User: A phenylalanine on one strand of my target lies among isoleucines, facing an antibody Fv. The target is a PEP-utilising enzyme mobile domain-containing protein from the Parcubacteria group, possibly just one domain of it.

Target sequence: MIISGKVKIIRRQSDYYDITEEVIIVAKRTTPDIVVVMDKVLAIVTEVNSKLHHAAIISREYNKPLVMGVENATRKYKDGDIIFINIDKKIIC

Starting heavy and light chains: VH: EVQLVESGGGLVQPGGSLRLSCAASGFTISTAIMHWVRQAPGKGLEWVASIFLLLEGTSYADSVKGRFTISADTSKNTAYLQMNSLRAEDTAVYYCARDLFDPRSDSGYNFQSLGYWGQGTLVTVSS VL: DIQMTQSPSSLSASVGDRVTITCRASQSRTEFLAWYQQKPGKAPKLLIYSATSLQSGVPSRFSGSRSGTDFTLTISSLQPEDFATYYCQQGEGLTLTFGQGTKVEIK

In silico complex, binder last:
């Protein structure tokens, strides 16, 4: 599965409310307010890597592509970057 | 200057095979997204296949899945379309094109848009 | 996957007319759309990318706009060299989808 789109960095809950268009969420970890904007979420990228984490649970509940354990993702990317993700191989360009 | 040159088209019988080539210059295909787009006589444009080597990703239109294979040889800076089990409905001009997406660009807003096209190569599948 | 509905399929207009071509996407989540011009016997040429951005070397009489899933290509003052077929196109990941095309005839 290959996804592409515009990056939105989430550093705090209020950042979710800046989302007005479809985005790929990039965060250290997800927090509860992601549910409010889920209809605009193309995919989720997290630095944390745990099946029991909030991101893993909500990605399954809402059927959203997820890549976990991407070191330094919130420093490597910036708001508005266009990226491609190979979900199955966990490659981000 | 970006240039794309297709070759390998011709006349082939149904069930036959052809390999199309797209020789690229002015950029390195190893970091580009390359597409094949075809156009049947008197018809519109139809996307066929894409390759993005950095992503280890390929994609195919449903009409060609299992019959066509897109590939690239980075040492020759050339993309290929291997076409097997050809049918009459595969008759078309085949274009190769380069996506505007550039992973080294600061803009990051140009993607899924075909800024550079070859001249096309005609494939005719006929008895 | 994305389906594109392009209208009209053809139109006739005089030199100097304002021409609009519409493309509707089947999904509301896509914001990036390209427009191409193709003349007989030639490869397509990119006019507009990202719905509204003019490609280098394209005359300023061409413009693109978006309202939701509706996209419009406008030629503000049709010229004789604008006789061509126009295509919209969107993508999802590495897949691309073209509209059916609009043939613009001058006269």

Expert: That is target Phe84, numbering sequentially along each chain, as I also do for the antibody. All structures and binding outcomes here are computed, not measured.

User: Heavy-chain Leu55 touches target Ile2, Phe84, Ile85, Asn86, Ile91 and Cys93, with a backbone hydrogen bond to Asn86. What happens to binding with L55N?

Expert: Predicted binding drops sharply, and no reliable pose emerges. Asparagine is about leucine's size, but its polar amide probably suits this greasy patch poorly.

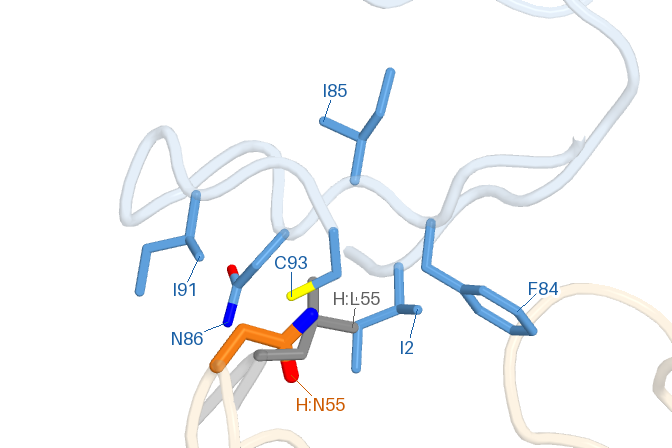
Heavy-chain L55N, overlaid on the earlier pose near target Ile2, Phe84 and Ile91, with the old side chain gray, the new one orange and target residues blue. The close-ups each come from a single predicted structure, whose polar contacts are dashed; some don't hold up in repeat predictions, and the text doesn't count them.

User: Light-chain Leu94 rests on target Ile2 and Phe84. Would the L94H variant bind more weakly than the running best, or more strongly?

Expert: Much more weakly, the prediction says. Its placement is uncertain, plausibly because a polar ring replaces leucine between two hydrophobic side chains.

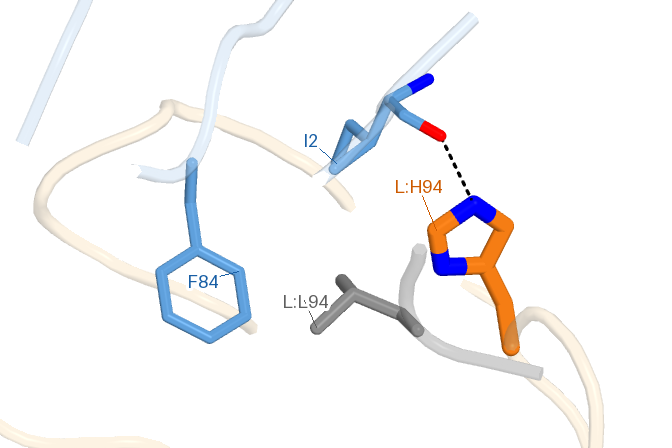
Light-chain L94H with target Ile2 and Phe84.

User: Light-chain Thr30 grazes target Glu22. Does T30S tighten or loosen binding?

Expert: It loosens it, in the model. Serine makes no lasting contact, heavy-chain Phe101 leaves target Ile82, and heavy-chain Tyr109 leaves target Lys6. Why a missing methyl group reaches so far is unclear.

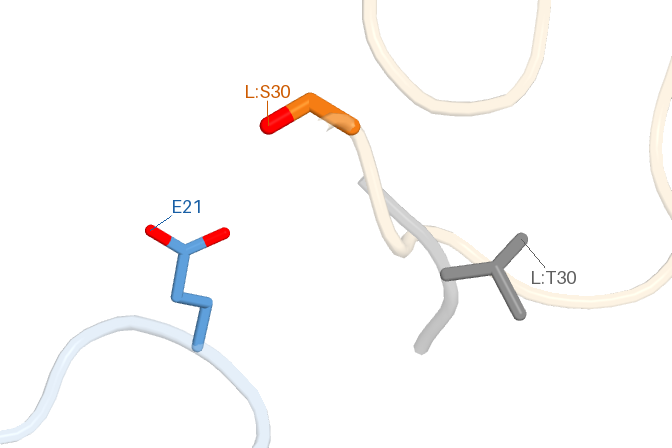
Light-chain T30S near target Glu21, with the old binder overlaid on the new pose.

User: Heavy-chain Phe52 contacts target Phe84 and Cys93. Heavy-chain Glu56 touches target Ile91, pairs with Lys89 and has a backbone hydrogen bond to Asn86, while light-chain Gly93 has one to target Ser4. What follows from heavy-chain F52I and E56Y with light-chain G93Y?

Expert: Predicted binding becomes far weaker, with no trustworthy pose. Losing an aromatic ring, removing a salt bridge and enlarging a glycine could each contribute.

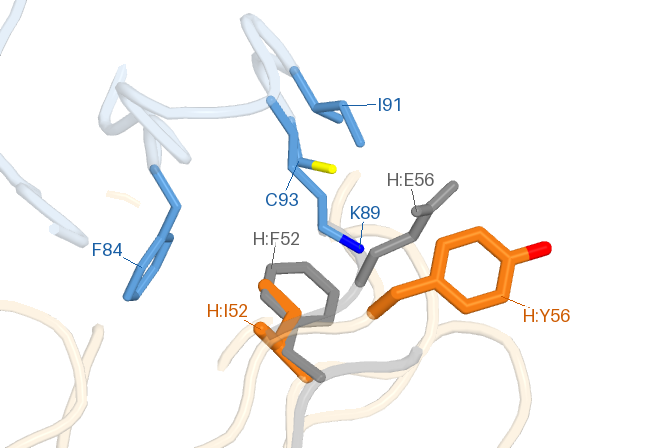
Heavy-chain E56Y and F52I, overlaid on the earlier pose by target Phe84, Lys89, Ile91 and Cys93.

User: Beside heavy-chain Glu56 and its salt bridge, Gly57 brushes target Ile2 and Asn86. Heavy-chain Phe111 covers target Ser4, Ile82 and Phe84. How do heavy-chain E56F, G57T and F111V alter the interaction?

Expert: The modelled interaction is greatly diminished and its geometry unresolved. Phenylalanine cannot pair with target Lys89 and valine offers less surface, though neither can be singled out.

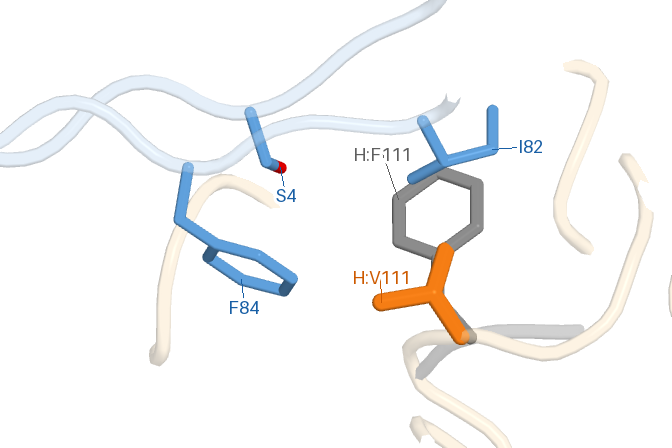
Heavy-chain F111V, overlaid on the earlier pose by target Ser4, Ile82 and Phe84.

User: Heavy-chain Leu54 skims target Ile91 and Cys93, beside Leu55 in its hydrophobic patch. Light-chain Arg29 pairs with target Glu22. Might heavy-chain L54F and L55N with light-chain R29A bind more poorly?

Expert: Yes, far poorer binding is expected, without a dependable pose. L55N does that alone, so this says little about the other substitutions.

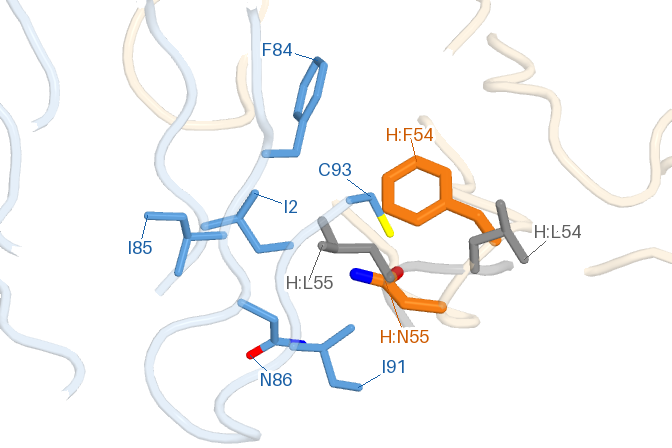
Heavy-chain L55N and L54F, overlaid on the earlier pose near target Phe84, Ile91 and Cys93.

User: Heavy-chain Phe101 lies on target Ile82 and Phe84, while light-chain Arg29 and Thr30 meet target Glu22. What happens with heavy-chain F101E plus light-chain R29G and T30S?

Expert: Predicted binding decreases. The pose shifts, and none of the new residues holds a contact. Glutamate seems ill suited to that nonpolar surface, but the salt bridge also goes, and T30S is unfavorable by itself.

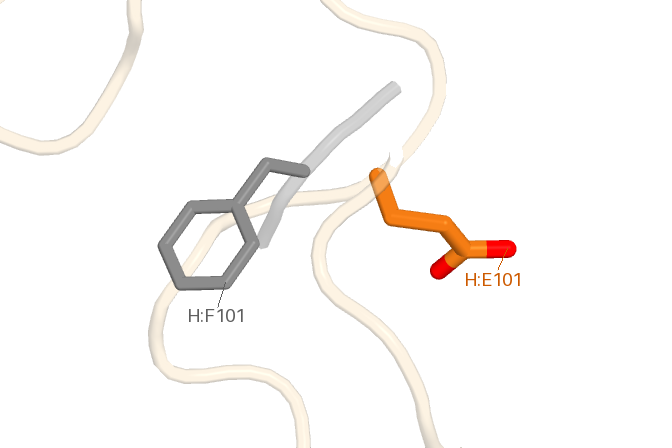
Heavy-chain F101E, with the old binder overlaid on the new pose and no target residue close enough to draw.

User: Would heavy-chain L55I, replacing the leucine among target Ile2, Phe84 and Ile91, bind more weakly or more strongly?

Expert: More strongly, by prediction, and it becomes the running best. Isoleucine keeps target Ile2, Asn86, Ile91 and Cys93 and the backbone hydrogen bond, but releases Phe84 and Ile85. Heavy-chain Leu54 and Pro103 now pack against target Cys93, and light-chain Arg66 pairs with target Glu21. Branching nearer the backbone may seat the loop better while keeping it hydrophobic.

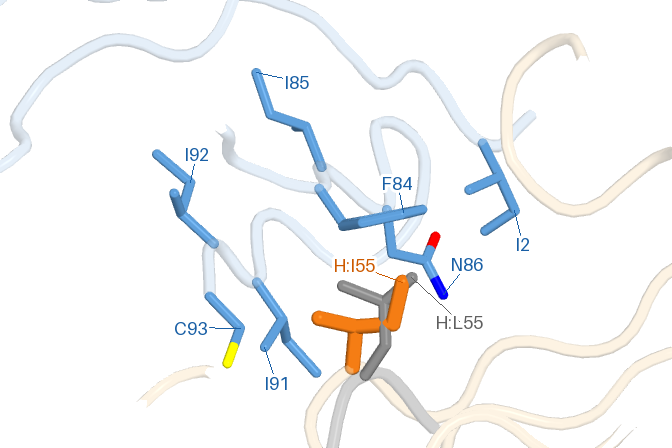
Heavy-chain L55I with target Ile2, Phe84, Asn86, Ile91 and Cys93.

User: Heavy-chain Asp99, in CDR-H3, has no stable target contact. Does D99A tighten or loosen binding?

Expert: It loosens it greatly, by the look of the prediction. Alanine makes no contact either, yet heavy-chain Phe101 loses target Ile82 and Phe84, and heavy-chain Pro103 loses target Cys93. The aspartate may support the loop's shape.

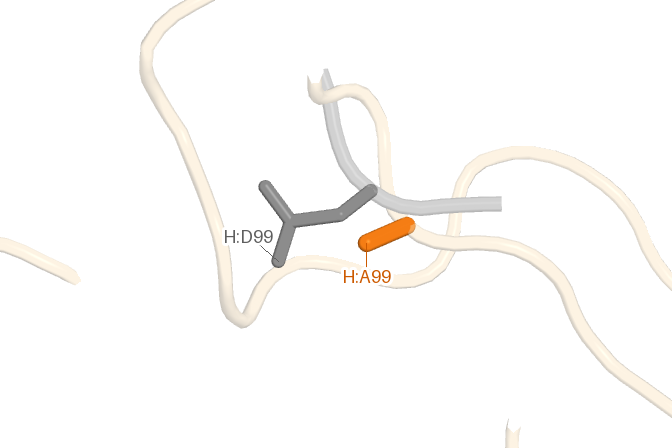
Heavy-chain D99A, with no target residue close enough to draw.

User: Light-chain Glu92 just reaches target Ser4. What consequence does E92Y have?

Expert: Essentially none for predicted binding, so the running best stays. Tyrosine also only grazes target Ser4, although heavy-chain Phe111 slips off target Phe84. This peripheral position seems to contribute little with either side chain.

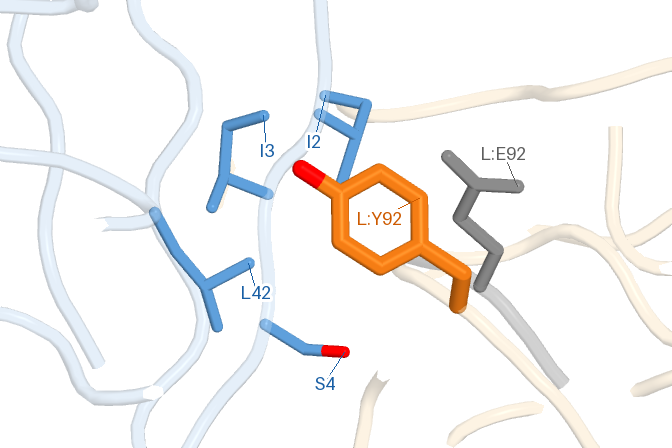
Light-chain E92Y near target Ile2, Ile3 and Ser4.

User: How does light-chain L94R, replacing the leucine on target Ile2 and Phe84, alter the interaction?

Expert: The predicted interaction is severely diminished, with no convincing pose. Like histidine, arginine probably brings too much polarity to this spot.

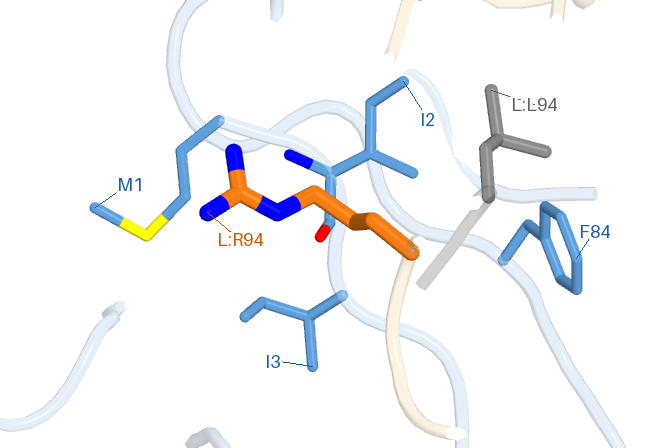
Light-chain L94R with target Met1, Ile2, Ile3 and Phe84.

User: Heavy-chain Phe52 touches target Phe84 and Cys93, light-chain Phe32 touches target Ile82, and light-chain Gly93 bonds to target Ser4. Might heavy-chain F52Y with light-chain F32K and G93Y bind more poorly?

Expert: Yes, much poorer binding is expected. Heavy-chain Tyr52 keeps only target Phe84, which heavy-chain Ile55 now touches too, and light-chain Lys32 holds nothing. Light-chain Tyr93 packs against target Ile2, Ile3 and Ser4 but lacks the backbone bond.

Heavy-chain Gln112 also loses its hydrogen bond to target Ser4, heavy-chain Pro103 loses target Cys93, and light-chain Glu31 loses its salt bridge to target Lys6. The added packing apparently cannot repay these losses.

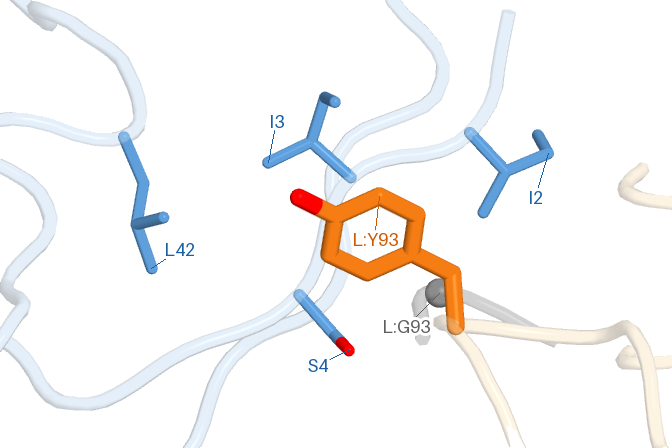
Light-chain G93Y with target Ile2, Ile3 and Ser4.

User: Heavy-chain Gly57 brushes target Ile2 and Asn86, light-chain Ser28 skims target Glu21 and Glu22, and light-chain Leu94 sits on target Ile2 and Phe84. What happens with heavy-chain G57P plus light-chain S28A and L94E?

Expert: Predicted binding falls steeply, leaving the pose in doubt. Glutamate fits the pattern of polar residues faring badly at light-chain position 94, though proline could also distort CDR-H2.

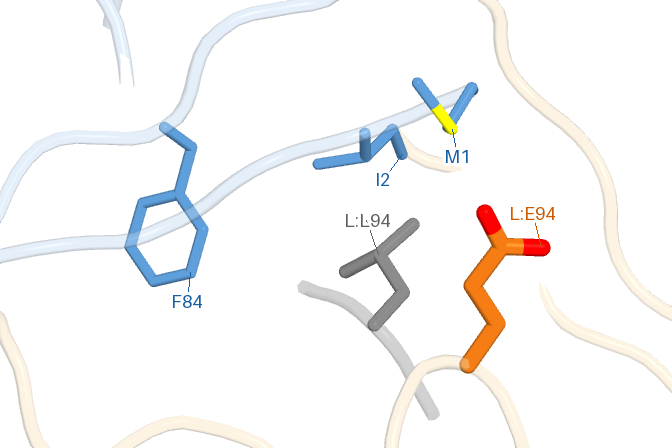
Light-chain L94E with target Met1, Ile2 and Phe84.

User: In the heavy chain, Arg104 has no persistent contact, Gly108 grazes target Gly80 and Ile82, and Phe111 lies on target Ile82 and Phe84. Would R104G, G108S and F111Y bind more weakly or more strongly?

Expert: More strongly, in the prediction, making this the running best. Heavy-chain Tyr111 keeps both packing partners, Ser108 brushes target Ile82, and heavy-chain Gly104 stays out of contact. Heavy-chain Tyr109 gains a hydrogen bond to the backbone of target Gly80, while light-chain Arg29 loses its salt bridge to target Glu22. CDR-H3 may settle more favorably, but the credit cannot be divided.

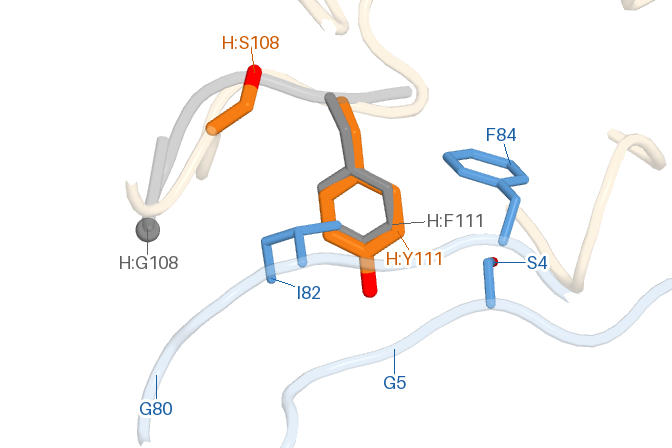
Heavy-chain F111Y and G108S near target Gly80, Ile82 and Phe84.

User: Heavy-chain Phe52 and Pro103 both touch target Cys93, while heavy-chain Phe52 and light-chain Leu94 both touch target Phe84. Do heavy-chain F52W and P103E with light-chain L94P tighten or loosen binding?

Expert: They loosen it greatly in the model, which cannot place the antibody with confidence. A bulkier ring, a new charge and a constrained backbone are all possible causes.

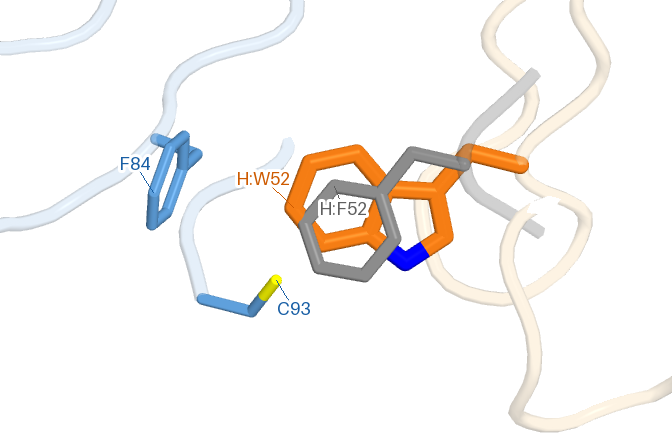
Heavy-chain F52W with target Phe84 and Cys93.

User: Heavy-chain Asp99 still has no firm target contact. What consequence does D99A have in this altered CDR-H3?

Expert: Predicted binding again becomes far weaker. Alanine stays off the target, heavy-chain Phe101 loses target Ile82 and Phe84, and heavy-chain Asp106 loses a salt bridge to target Lys78, although light-chain Arg29 regains its pairing with target Glu22. The repeat strengthens the inference that Asp99 organizes its loop.

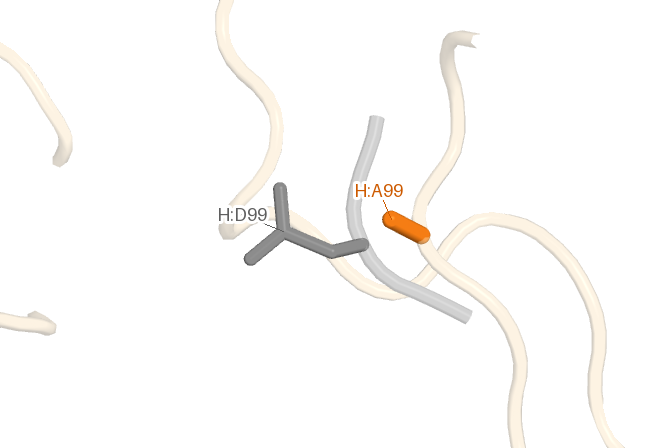
Heavy-chain D99A, with no target residue near enough to show.

User: Heavy-chain Ile55 contacts target Ile2, Asn86, Ile91 and Cys93. How does I55V alter the interaction?

Expert: Its predicted strength is about unaltered, so the running best stands. Valine keeps target Ile91, Cys93 and the backbone bond to Asn86, trading packing on Ile2 and Asn86 for Phe84. Either β-branched hydrophobic residue seems to fit.

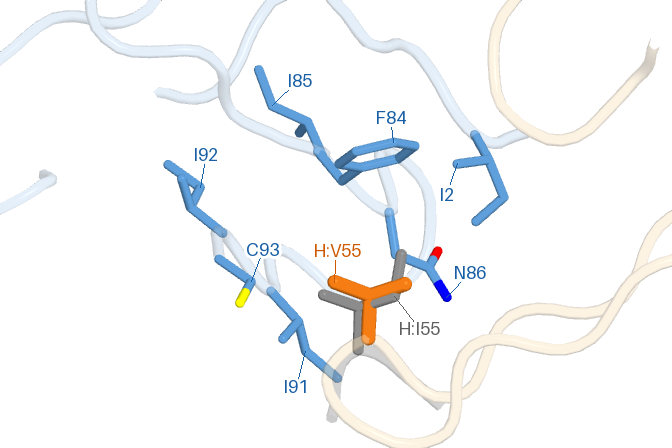
Heavy-chain I55V with target Ile2, Phe84, Asn86, Ile91 and Cys93.

User: Which design is best overall?

Expert: The one carrying heavy-chain L55I, R104G, G108S and F111Y. It has a confidently modelled interface and is predicted to bind far better than the start.

Its sequence: VH: EVQLVESGGGLVQPGGSLRLSCAASGFTISTAIMHWVRQAPGKGLEWVASIFLLIEGTSYADSVKGRFTISADTSKNTAYLQMNSLRAEDTAVYYCARDLFDPGSDSSYNYQSLGYWGQGTLVTVSS VL: DIQMTQSPSSLSASVGDRVTITCRASQSRTEFLAWYQQKPGKAPKLLIYSATSLQSGVPSRFSGSRSGTDFTLTISSLQPEDFATYYCQQGEGLTLTFGQGTKVEIK

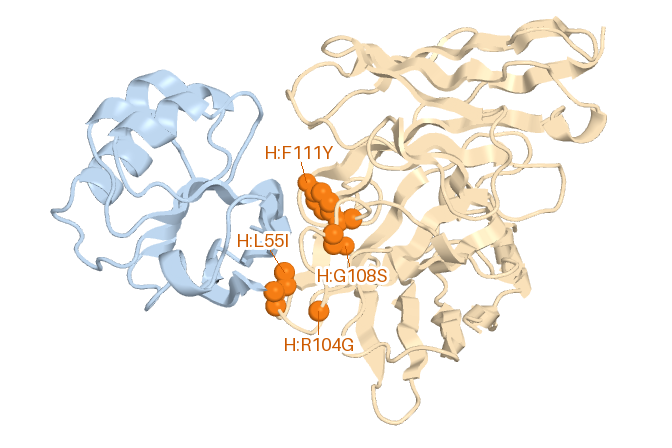
The whole final complex, with the target pale blue, the binder pale orange and side chains that differ from the start as orange spheres.

User: What does this target want from a binder?

Expert: The predictions favor hydrophobic cover over target Phe84 and nearby Ile2, Ile82, Ile91 and Cys93. That means isoleucine or valine at heavy-chain 55 and leucine at light-chain 94. The best design also has heavy-chain Ile33 and aromatic rings at heavy-chain 52, 101, 109 and 111 and light-chain 32, though none of these is tested alone.

Around that core, it hydrogen-bonds to target Ser4, Gly80 and Asn86. Heavy-chain Glu56 and Asp106 pair with target Lys89 and Lys78, and light-chain Arg29, Glu31 and Arg66 with target Asp39, Lys6 and Glu21.

The predictions favor keeping heavy-chain Asp99 and light-chain Thr30 despite their scant contact. They argue against polar or charged side chains at heavy-chain 55 and light-chain 94 and, less certainly, against bulk at light-chain Gly93.